# Nanobody edits against a DUF1492 domain-containing protein

The target surface covered by the nanobody was mostly helical. It brought an N-terminal stretch of a DUF1492 domain-containing protein together with helices and a short loop from much later in the chain, mixing charged, aromatic and aliphatic side chains. All structures and binding effects described here were predicted by computation, and none was measured.

Target sequence: MTTKEYLSQVYLLSVRVRTKQQQAAELRNNISGVSGIDYSGIKVQVTPTPKMQDSIDRLISLEELIAQEILELEQKKEKIVNQINRLRSPLHIQILKMRYIDFLGWEKIAKQTKYSTRQIYRLHQNAIREFQERNKI

Starting nanobody: QVQLVESGGGLVQAGGSLRLSCAASGSILFILEVGWYRQAPGKERELVAAIDNFDDSTYYADSVKGRFTISRDNAKNTVYLQMNSLKPEDTAVYYCAASVIPDEDDYWGQGTQVTVSS

This is the structural model for those sequences.
Amino acid sequence: MTTKEYLSQVYLLSVRVRTKQQQAAELRNNISGVSGIDYSGIKVQVTPTPKMQDSIDRLISLEELIAQEILELEQKKEKIVNQINRLRSPLHIQILKMRYIDFLGWEKIAKQTKYSTRQIYRLHQNAIREFQERNKI
Amino acid sequence: QVQLVESGGGLVQAGGSLRLSCAASGSILFILEVGWYRQAPGKERELVAAIDNFDDSTYYADSVKGRFTISRDNAKNTVYLQMNSLKPEDTAVYYCAASVIPDEDDYWGQGTQVTVSS
Repeated sequence: MTTKEYLSQVYLLSVRVRTKQQQAAELRNNISGVSGIDYSGIKVQVTPTPKMQDSIDRLISLEELIAQEILELEQKKEKIVNQINRLRSPLHIQILKMRYIDFLGWEKIAKQTKYSTRQIYRLHQNAIREFQERNKI
Repeated sequence: QVQLVESGGGLVQAGGSLRLSCAASGSILFILEVGWYRQAPGKERELVAAIDNFDDSTYYADSVKGRFTISRDNAKNTVYLQMNSLKPEDTAVYYCAASVIPDEDDYWGQGTQVTVSS
């Protein structure tokens, strides 16, 4: 695994969580659409069908998995941020955080830092090198 | 290994509208940001608008702010540039580009011509 691939884990885990959250939202909408429960001042007990119960069970399992993956993401992000903060160059720290923690594209990084694209490319290469030296990754 | 295909360019009268499309395929999960750039003859390529793949935050160049709108349809993996109140100075070849992690190089489409007549 290259250093760039290692640093990209925060983004990849973030996408994985977001995808599962979208799946859970879709599943929740499907359950709501099927149940049609109305509570207009009449106390009604609705027993789920076996098919509806399976969908509810899948949603619960998916939400538990999402919670576990959010924890994994937070732990990985904390570790990587701490490793980035060990660098001596404040500019290298800034560039790595903007790219790998804030998920900014190179053009946006260039505009925000007021460096040219060529300068950003060089700074990124140097930041990766310093990260490798400091963290042995 | 991302492919981008632009469409929607053409000839339009000043004050008119066009909608550009950028369809993405391949390793699209790794796209951080999609941007629209333009290059008029004899000028440098400039960023016109961009949309972040994670939180949908947007950027617009001052010259197009209020007139252009960038949006994304995740179901179609397509980014759109709605261009309203077009001016002759908007005439250019428009490119979409994707910033892809962990790659340092952006991926570019072929370009689509937009011509605004006075």

Residues were numbered sequentially along each chain, without an antibody numbering scheme. Each mutant was made from the template, the best nanobody up to that point, and compared with it.

## CDR3 and CDR1

The first mutant changed glutamate 104 to proline and aspartate 106 to serine, both in CDR3. The starting nanobody had no reliable pose, so neither residue had known partners. Predicted binding was reduced, and the edits were dropped. The mutant's pose was also uncertain, leaving no contacts to explain the result.

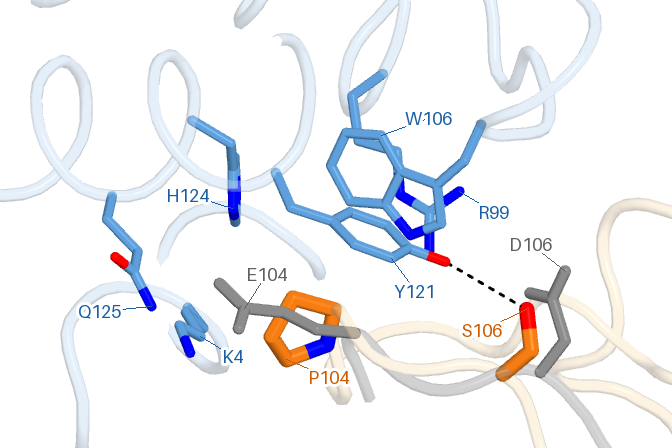
Glutamate 104 to proline and aspartate 106 to serine near target Lys4 and Trp106, with old side chains gray, new ones orange and target residues blue. Only one of the repeated predictions is pictured each time, with dashes for its possible hydrogen bonds; the description keeps to bonds found in a majority of the models.

In CDR1, leucine 29 to methionine replaced another residue with no established contacts. Predicted binding was essentially unchanged and the pose remained unresolved, so leucine stayed.

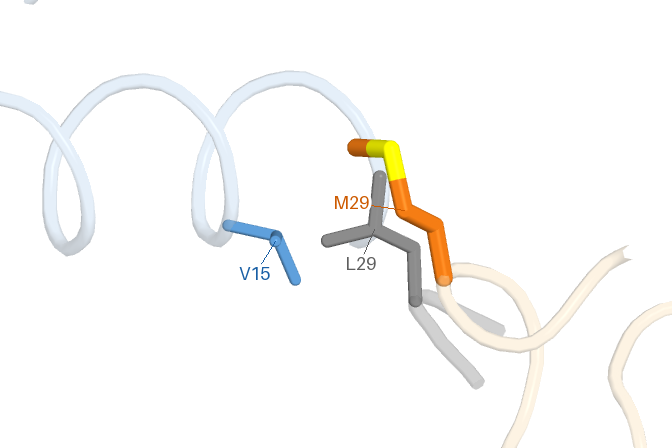
Leucine 29 to methionine near target Val15.

Glutamate 104 to aspartate shortened an acidic side chain whose partners were still unknown. This mutant came out ahead in the prediction and became the template. In a now credible pose, Asp104 formed a salt bridge with target Lys4, packed against Tyr121, and hydrogen-bonded to Gln125 and, through its backbone, to Trp106. The less flexible acid may have helped settle the loop in this template.

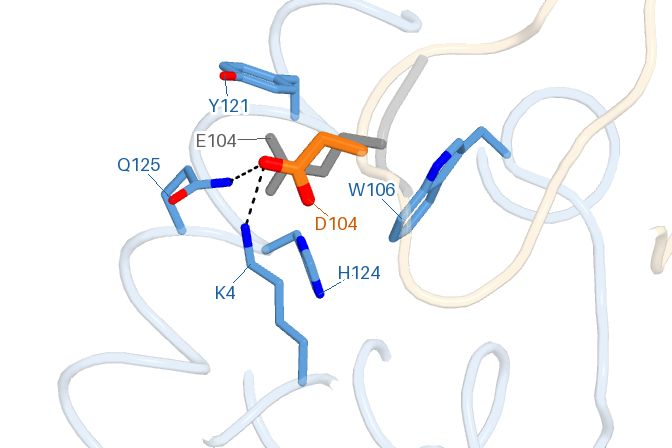
Glutamate 104 to aspartate among target Lys4, Trp106, Tyr121 and Gln125.

Valine 100 to isoleucine was paired with isoleucine 101 to valine. The Val100 backbone had hydrogen-bonded to target Arg99, while Ile101 lay against target Ser8, Tyr11 and Tyr100. Computed binding went down, and the template was kept. The pose became uncertain again, suggesting that this stretch needed a close steric fit, though neither edit could be blamed alone.

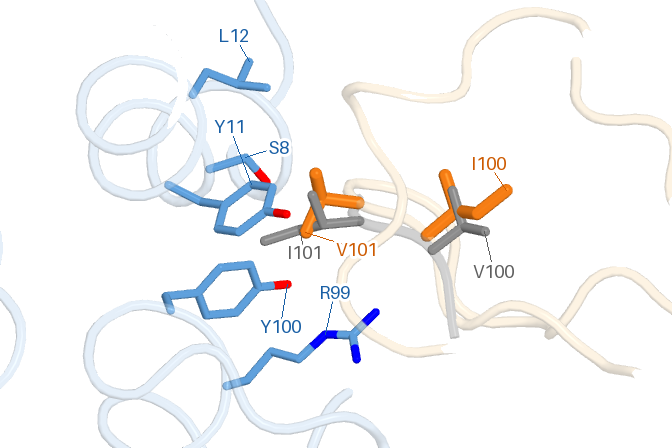
Valine 100 to isoleucine and isoleucine 101 to valine beside target Tyr11, Arg99 and Tyr100.

## The target's N-terminal helix and the Arg99 region

Asparagine 53 to isoleucine, in CDR2, came with proline 102 to serine. The Asn53 backbone had hydrogen-bonded to target Arg18, and Pro102 had rested on target Lys4. Predicted binding was improved, and both edits were carried forward. Ile53 only grazed target Tyr11, but Ser102 met target Glu5 and the binder's Phe54 gained packing on target Val15. Several CDR1 contacts disappeared, so the gain may have reflected a reseating of the loops.

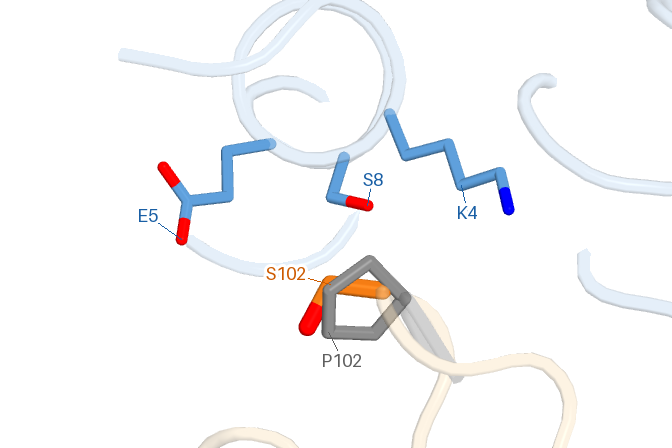
Proline 102 to serine beside target Lys4, Glu5 and Ser8.

The next mutant combined glutamate 33 to leucine with serine 102 to phenylalanine. Glu33 had just brushed target Lys108, and Ser102 had lain against target Glu5. It was a far poorer predicted binder and was discarded. No dependable pose remained. A ring at 102 may have crowded the helix, although the loss of the acid could also have mattered.

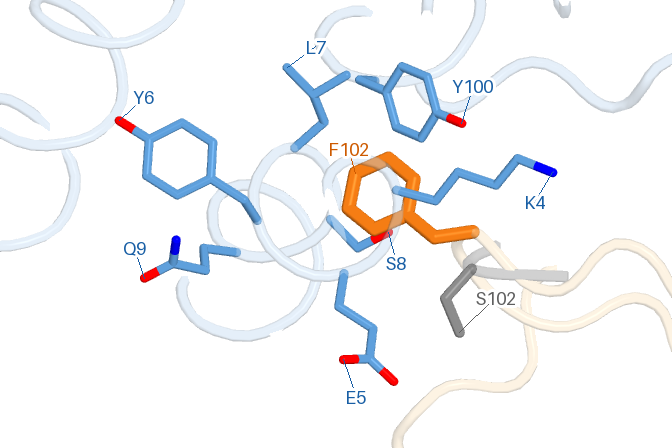
Serine 102 to phenylalanine, overlaid on the earlier design's pose, near target Lys4, Glu5 and Ser8.

Aspartate 103 to leucine replaced a residue in only marginal contact with target Arg99 and Trp106. The mutant was predicted to bind more weakly and was set aside. Leu103 made a backbone hydrogen bond to target Arg99, which needed no particular side chain. An acid may have suited this basic neighbourhood better.

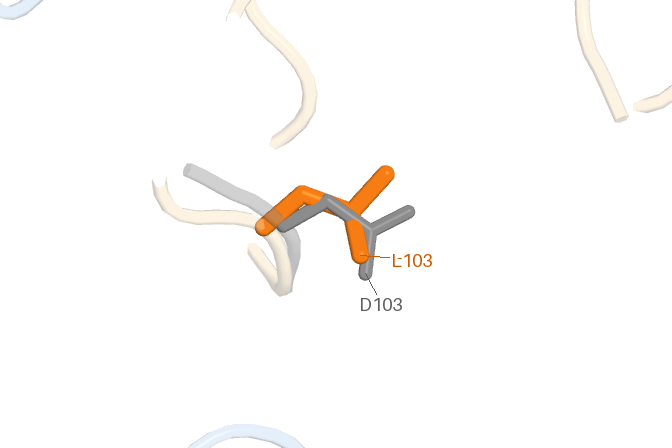
Aspartate 103 to leucine, with no target residue near enough to draw.

Isoleucine 53 to tyrosine and serine 102 to tyrosine were tried together, where Ile53 had skimmed target Tyr11 and Ser102 had touched target Glu5. The pair came out behind in the prediction and was not kept. Tyr53 still scarcely reached the target, while Tyr102 packed on target Lys4 and Glu5. CDR1 gained contacts, but the binder's Phe54 left target Val15. Both mutants with a ring at 102 had now fared worse, hinting that bulk there displaced the loops, though each carried a second edit.

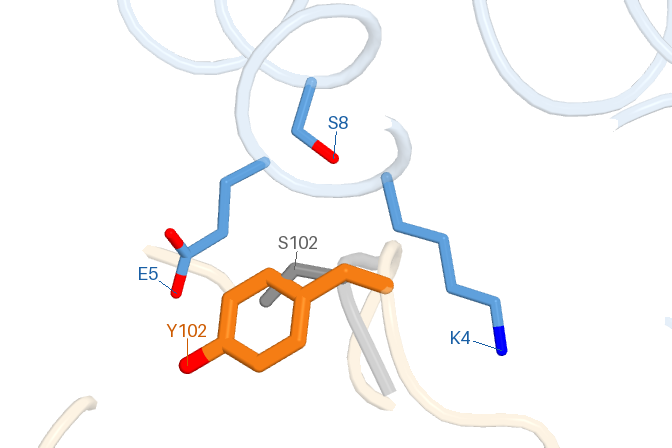
Serine 102 to tyrosine beside target Lys4, Glu5 and Ser8.

## Around target Arg99, Phe103 and Lys4

Serine 99 to aspartate accompanied aspartate 104 to glutamate. Ser99 had made little contact with target Arg99, while Asp104 had engaged target Lys4, Tyr121 and Gln125. Computed binding went up, giving a new template. Asp99 formed a salt bridge with target Arg99 and a hydrogen bond to the target's Trp106 backbone. Glu104 kept the Lys4 bridge and hydrogen-bonded to target His124 and Gln125. The new charge pair was a plausible source of the gain, but it was not tested alone here.

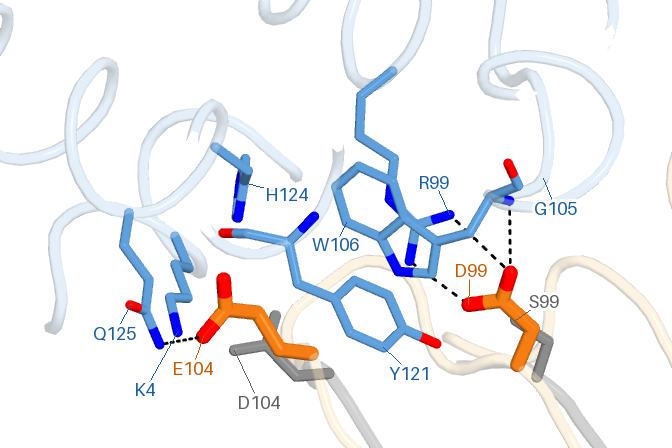
Serine 99 to aspartate and aspartate 104 to glutamate near target Lys4, Arg99, His124 and Gln125.

Leucine 32 to asparagine was combined with phenylalanine 54 to leucine. Both old residues had packed on target Tyr11 and Phe103, and Phe54 also covered target Ser14, Val15 and Arg18. Predicted binding hardly moved, so the template stood. Asn32 stayed on Tyr11 and hydrogen-bonded to the Phe103 backbone, while Leu54 covered less of the helix. The binder's Glu104 lost its salt bridge and Phe30 gained packing, so gains and losses may have cancelled.

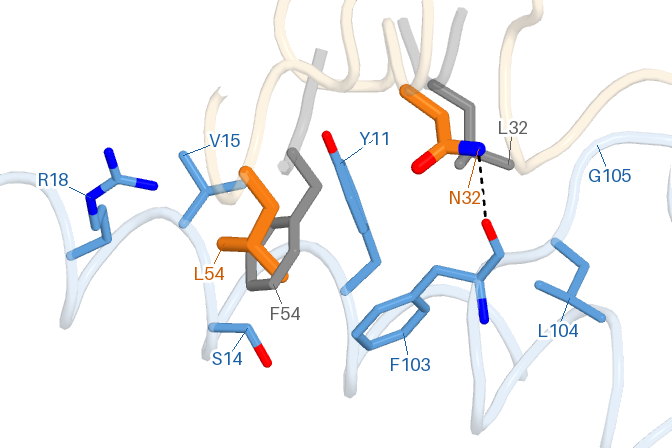
Leucine 32 to asparagine and phenylalanine 54 to leucine beside target Tyr11, Val15 and Phe103.

Aspartate 99 to methionine replaced the acid that had bonded to target Arg99 and the Trp106 backbone. Predicted binding was reduced, and aspartate was retained. Met99 merely packed on target Gly105, and the binder's Glu104 lost its bridge to target Lys4. This single edit supported the inference that a carboxylate at 99 helped anchor CDR3.

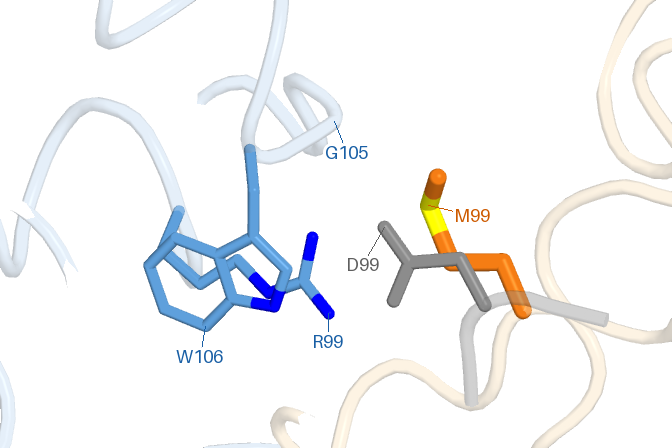
Aspartate 99 to methionine beside target Arg99, Gly105 and Trp106.

Phenylalanine 30 to leucine was made alongside glutamate 104 to aspartate. Phe30 had rested on target Leu12, and Glu104 had contacted target Lys4, His124 and Gln125. The mutant was predicted to bind more tightly and took over as the template. Leu30 stayed on Leu12, now joined by the binder's Leu29, while Asp104 kept the Lys4 bridge. Closer aliphatic packing may have helped, but the edits were not separated. Both acids at 104 had appeared in improved mutants, suggesting that charge mattered more consistently than length.

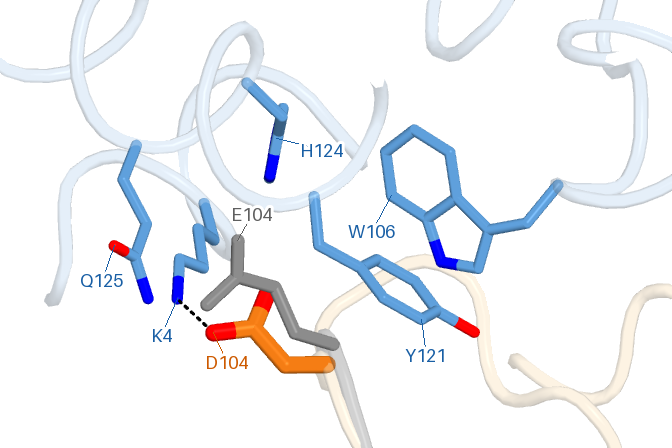
Glutamate 104 to aspartate near target Lys4, His124 and Gln125.

## The target's Phe103 loop and Lys108

Leucine 32 to phenylalanine was coupled with aspartate 52 to serine. Leu32 had packed on target Tyr11 and Phe103, and Asp52 had formed a salt bridge with target Lys108. Computed binding fell sharply, and both edits were rejected. Phe32 spread onto target Arg99, Leu104 and Gly105 as well, Ser52 found no lasting partner, and the binder's Leu29 left target Leu12. The wider contact may have been crowding that pushed CDR1 out of place, though the two edits were confounded.

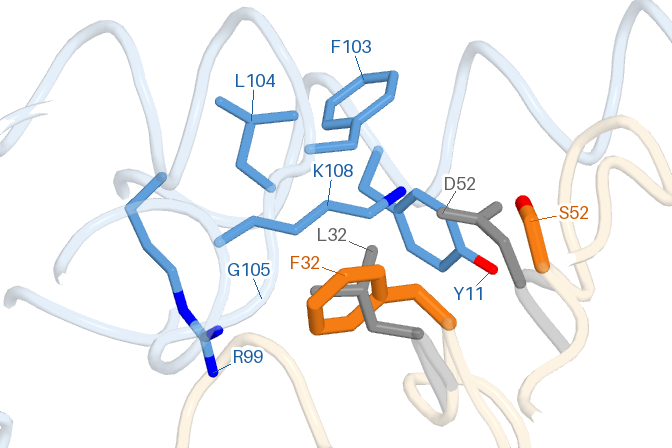
Leucine 32 to phenylalanine and aspartate 52 to serine near target Tyr11, Phe103 and Lys108.

Leucine 32 to isoleucine altered only the branching of the side chain on target Tyr11 and Phe103. Predicted binding was about the same, and leucine remained. Ile32 kept Tyr11, while the binder's Ile101 picked up the Phe103 contact, perhaps compensating.

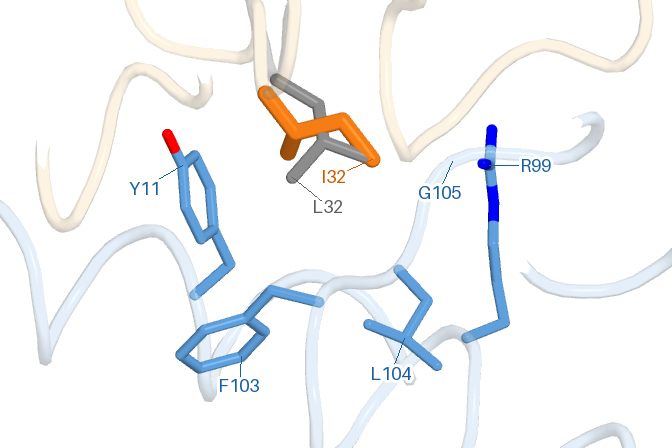
Leucine 32 to isoleucine beside target Tyr11 and Phe103.

Aspartate 52 to lysine reversed the charge of the residue paired with target Lys108. This mutant was a better predicted binder and became the template. Lys52 sat near the like-charged Lys108, and the binder's Phe54 lost contact with target Phe103, so the contacts did not explain the gain. The salt bridge appeared dispensable, which made Phe32 the likelier cause of the earlier sharp fall.

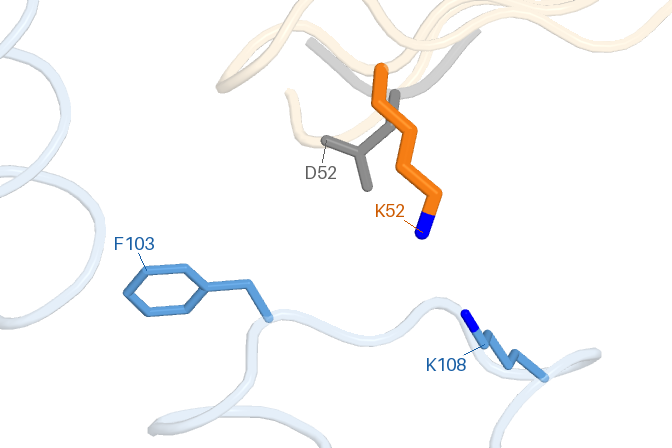
Aspartate 52 to lysine beside target Phe103 and Lys108.

## The helix face from target Tyr11 to Arg18

Leucine 29 to tyrosine was joined by phenylalanine 54 to isoleucine. Leu29 had touched target Leu12, and Phe54 had lain across target Tyr11, Ser14, Val15 and Arg18. The prediction put the mutant level with the template, which was retained. Tyr29 still covered Leu12, and Ile54 preserved the backbone hydrogen bond to Arg18 and most of the packing. Both positions seemed to accept varied hydrophobic shapes.

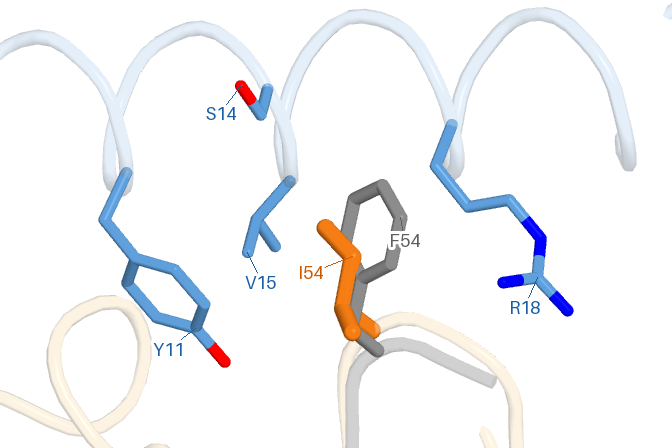
Phenylalanine 54 to isoleucine beside target Tyr11, Ser14, Val15 and Arg18.

Leucine 30 to valine shortened a side chain resting on target Leu12. Computed binding went down, so leucine was kept. Val30 made only glancing contact with target Tyr11 and Leu12, and the binder's Leu29 lost its packing too. Valine was probably too short to sustain this hydrophobic cluster.

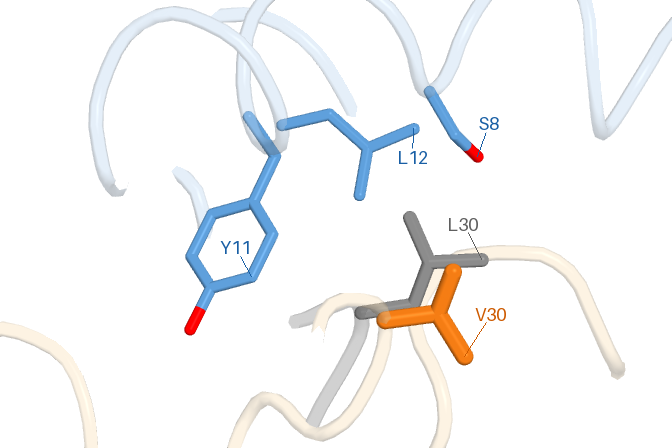
Leucine 30 to valine near target Ser8, Tyr11 and Leu12.

## The interface as a whole

The best design was the template that acquired Lys52. It also carried Leu30, Ile53, Asp99, Ser102 and Asp104, had a confidently modelled interface, and was predicted to bind far more tightly than the start.

Final nanobody: QVQLVESGGGLVQAGGSLRLSCAASGSILLILEVGWYRQAPGKERELVAAIKIFDDSTYYADSVKGRFTISRDNAKNTVYLQMNSLKPEDTAVYYCAADVISDDDDYWGQGTQVTVSS

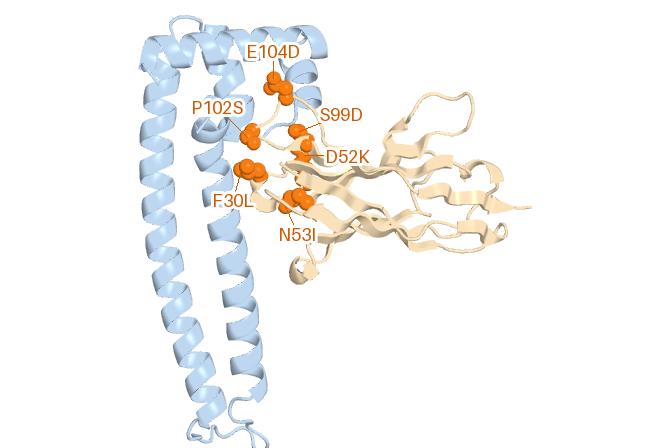
The final complex, with the target pale blue, the binder pale orange and side chains differing from the start as orange spheres.

The predictions favored an acidic CDR3, with Asp99 paired to target Arg99 and an acid at 104 facing target Lys4, His124 and Gln125. Between them, they favored keeping Val100, Ile101 and Asp103, with a small residue at 102. Along the target's N-terminal helix they favored hydrophobic cover: Leu29 and Leu30 on Leu12, a medium-sized side chain at 32 on Tyr11, and a sizeable nonpolar one at 54 over Val15. Lysine was preferred at 52, for reasons that remained unclear.

The predictions disfavored hydrophobic replacements for the acids at 99 and 103, valine at 30 and, on the evidence of paired edits only, aromatic rings at 32 and 102.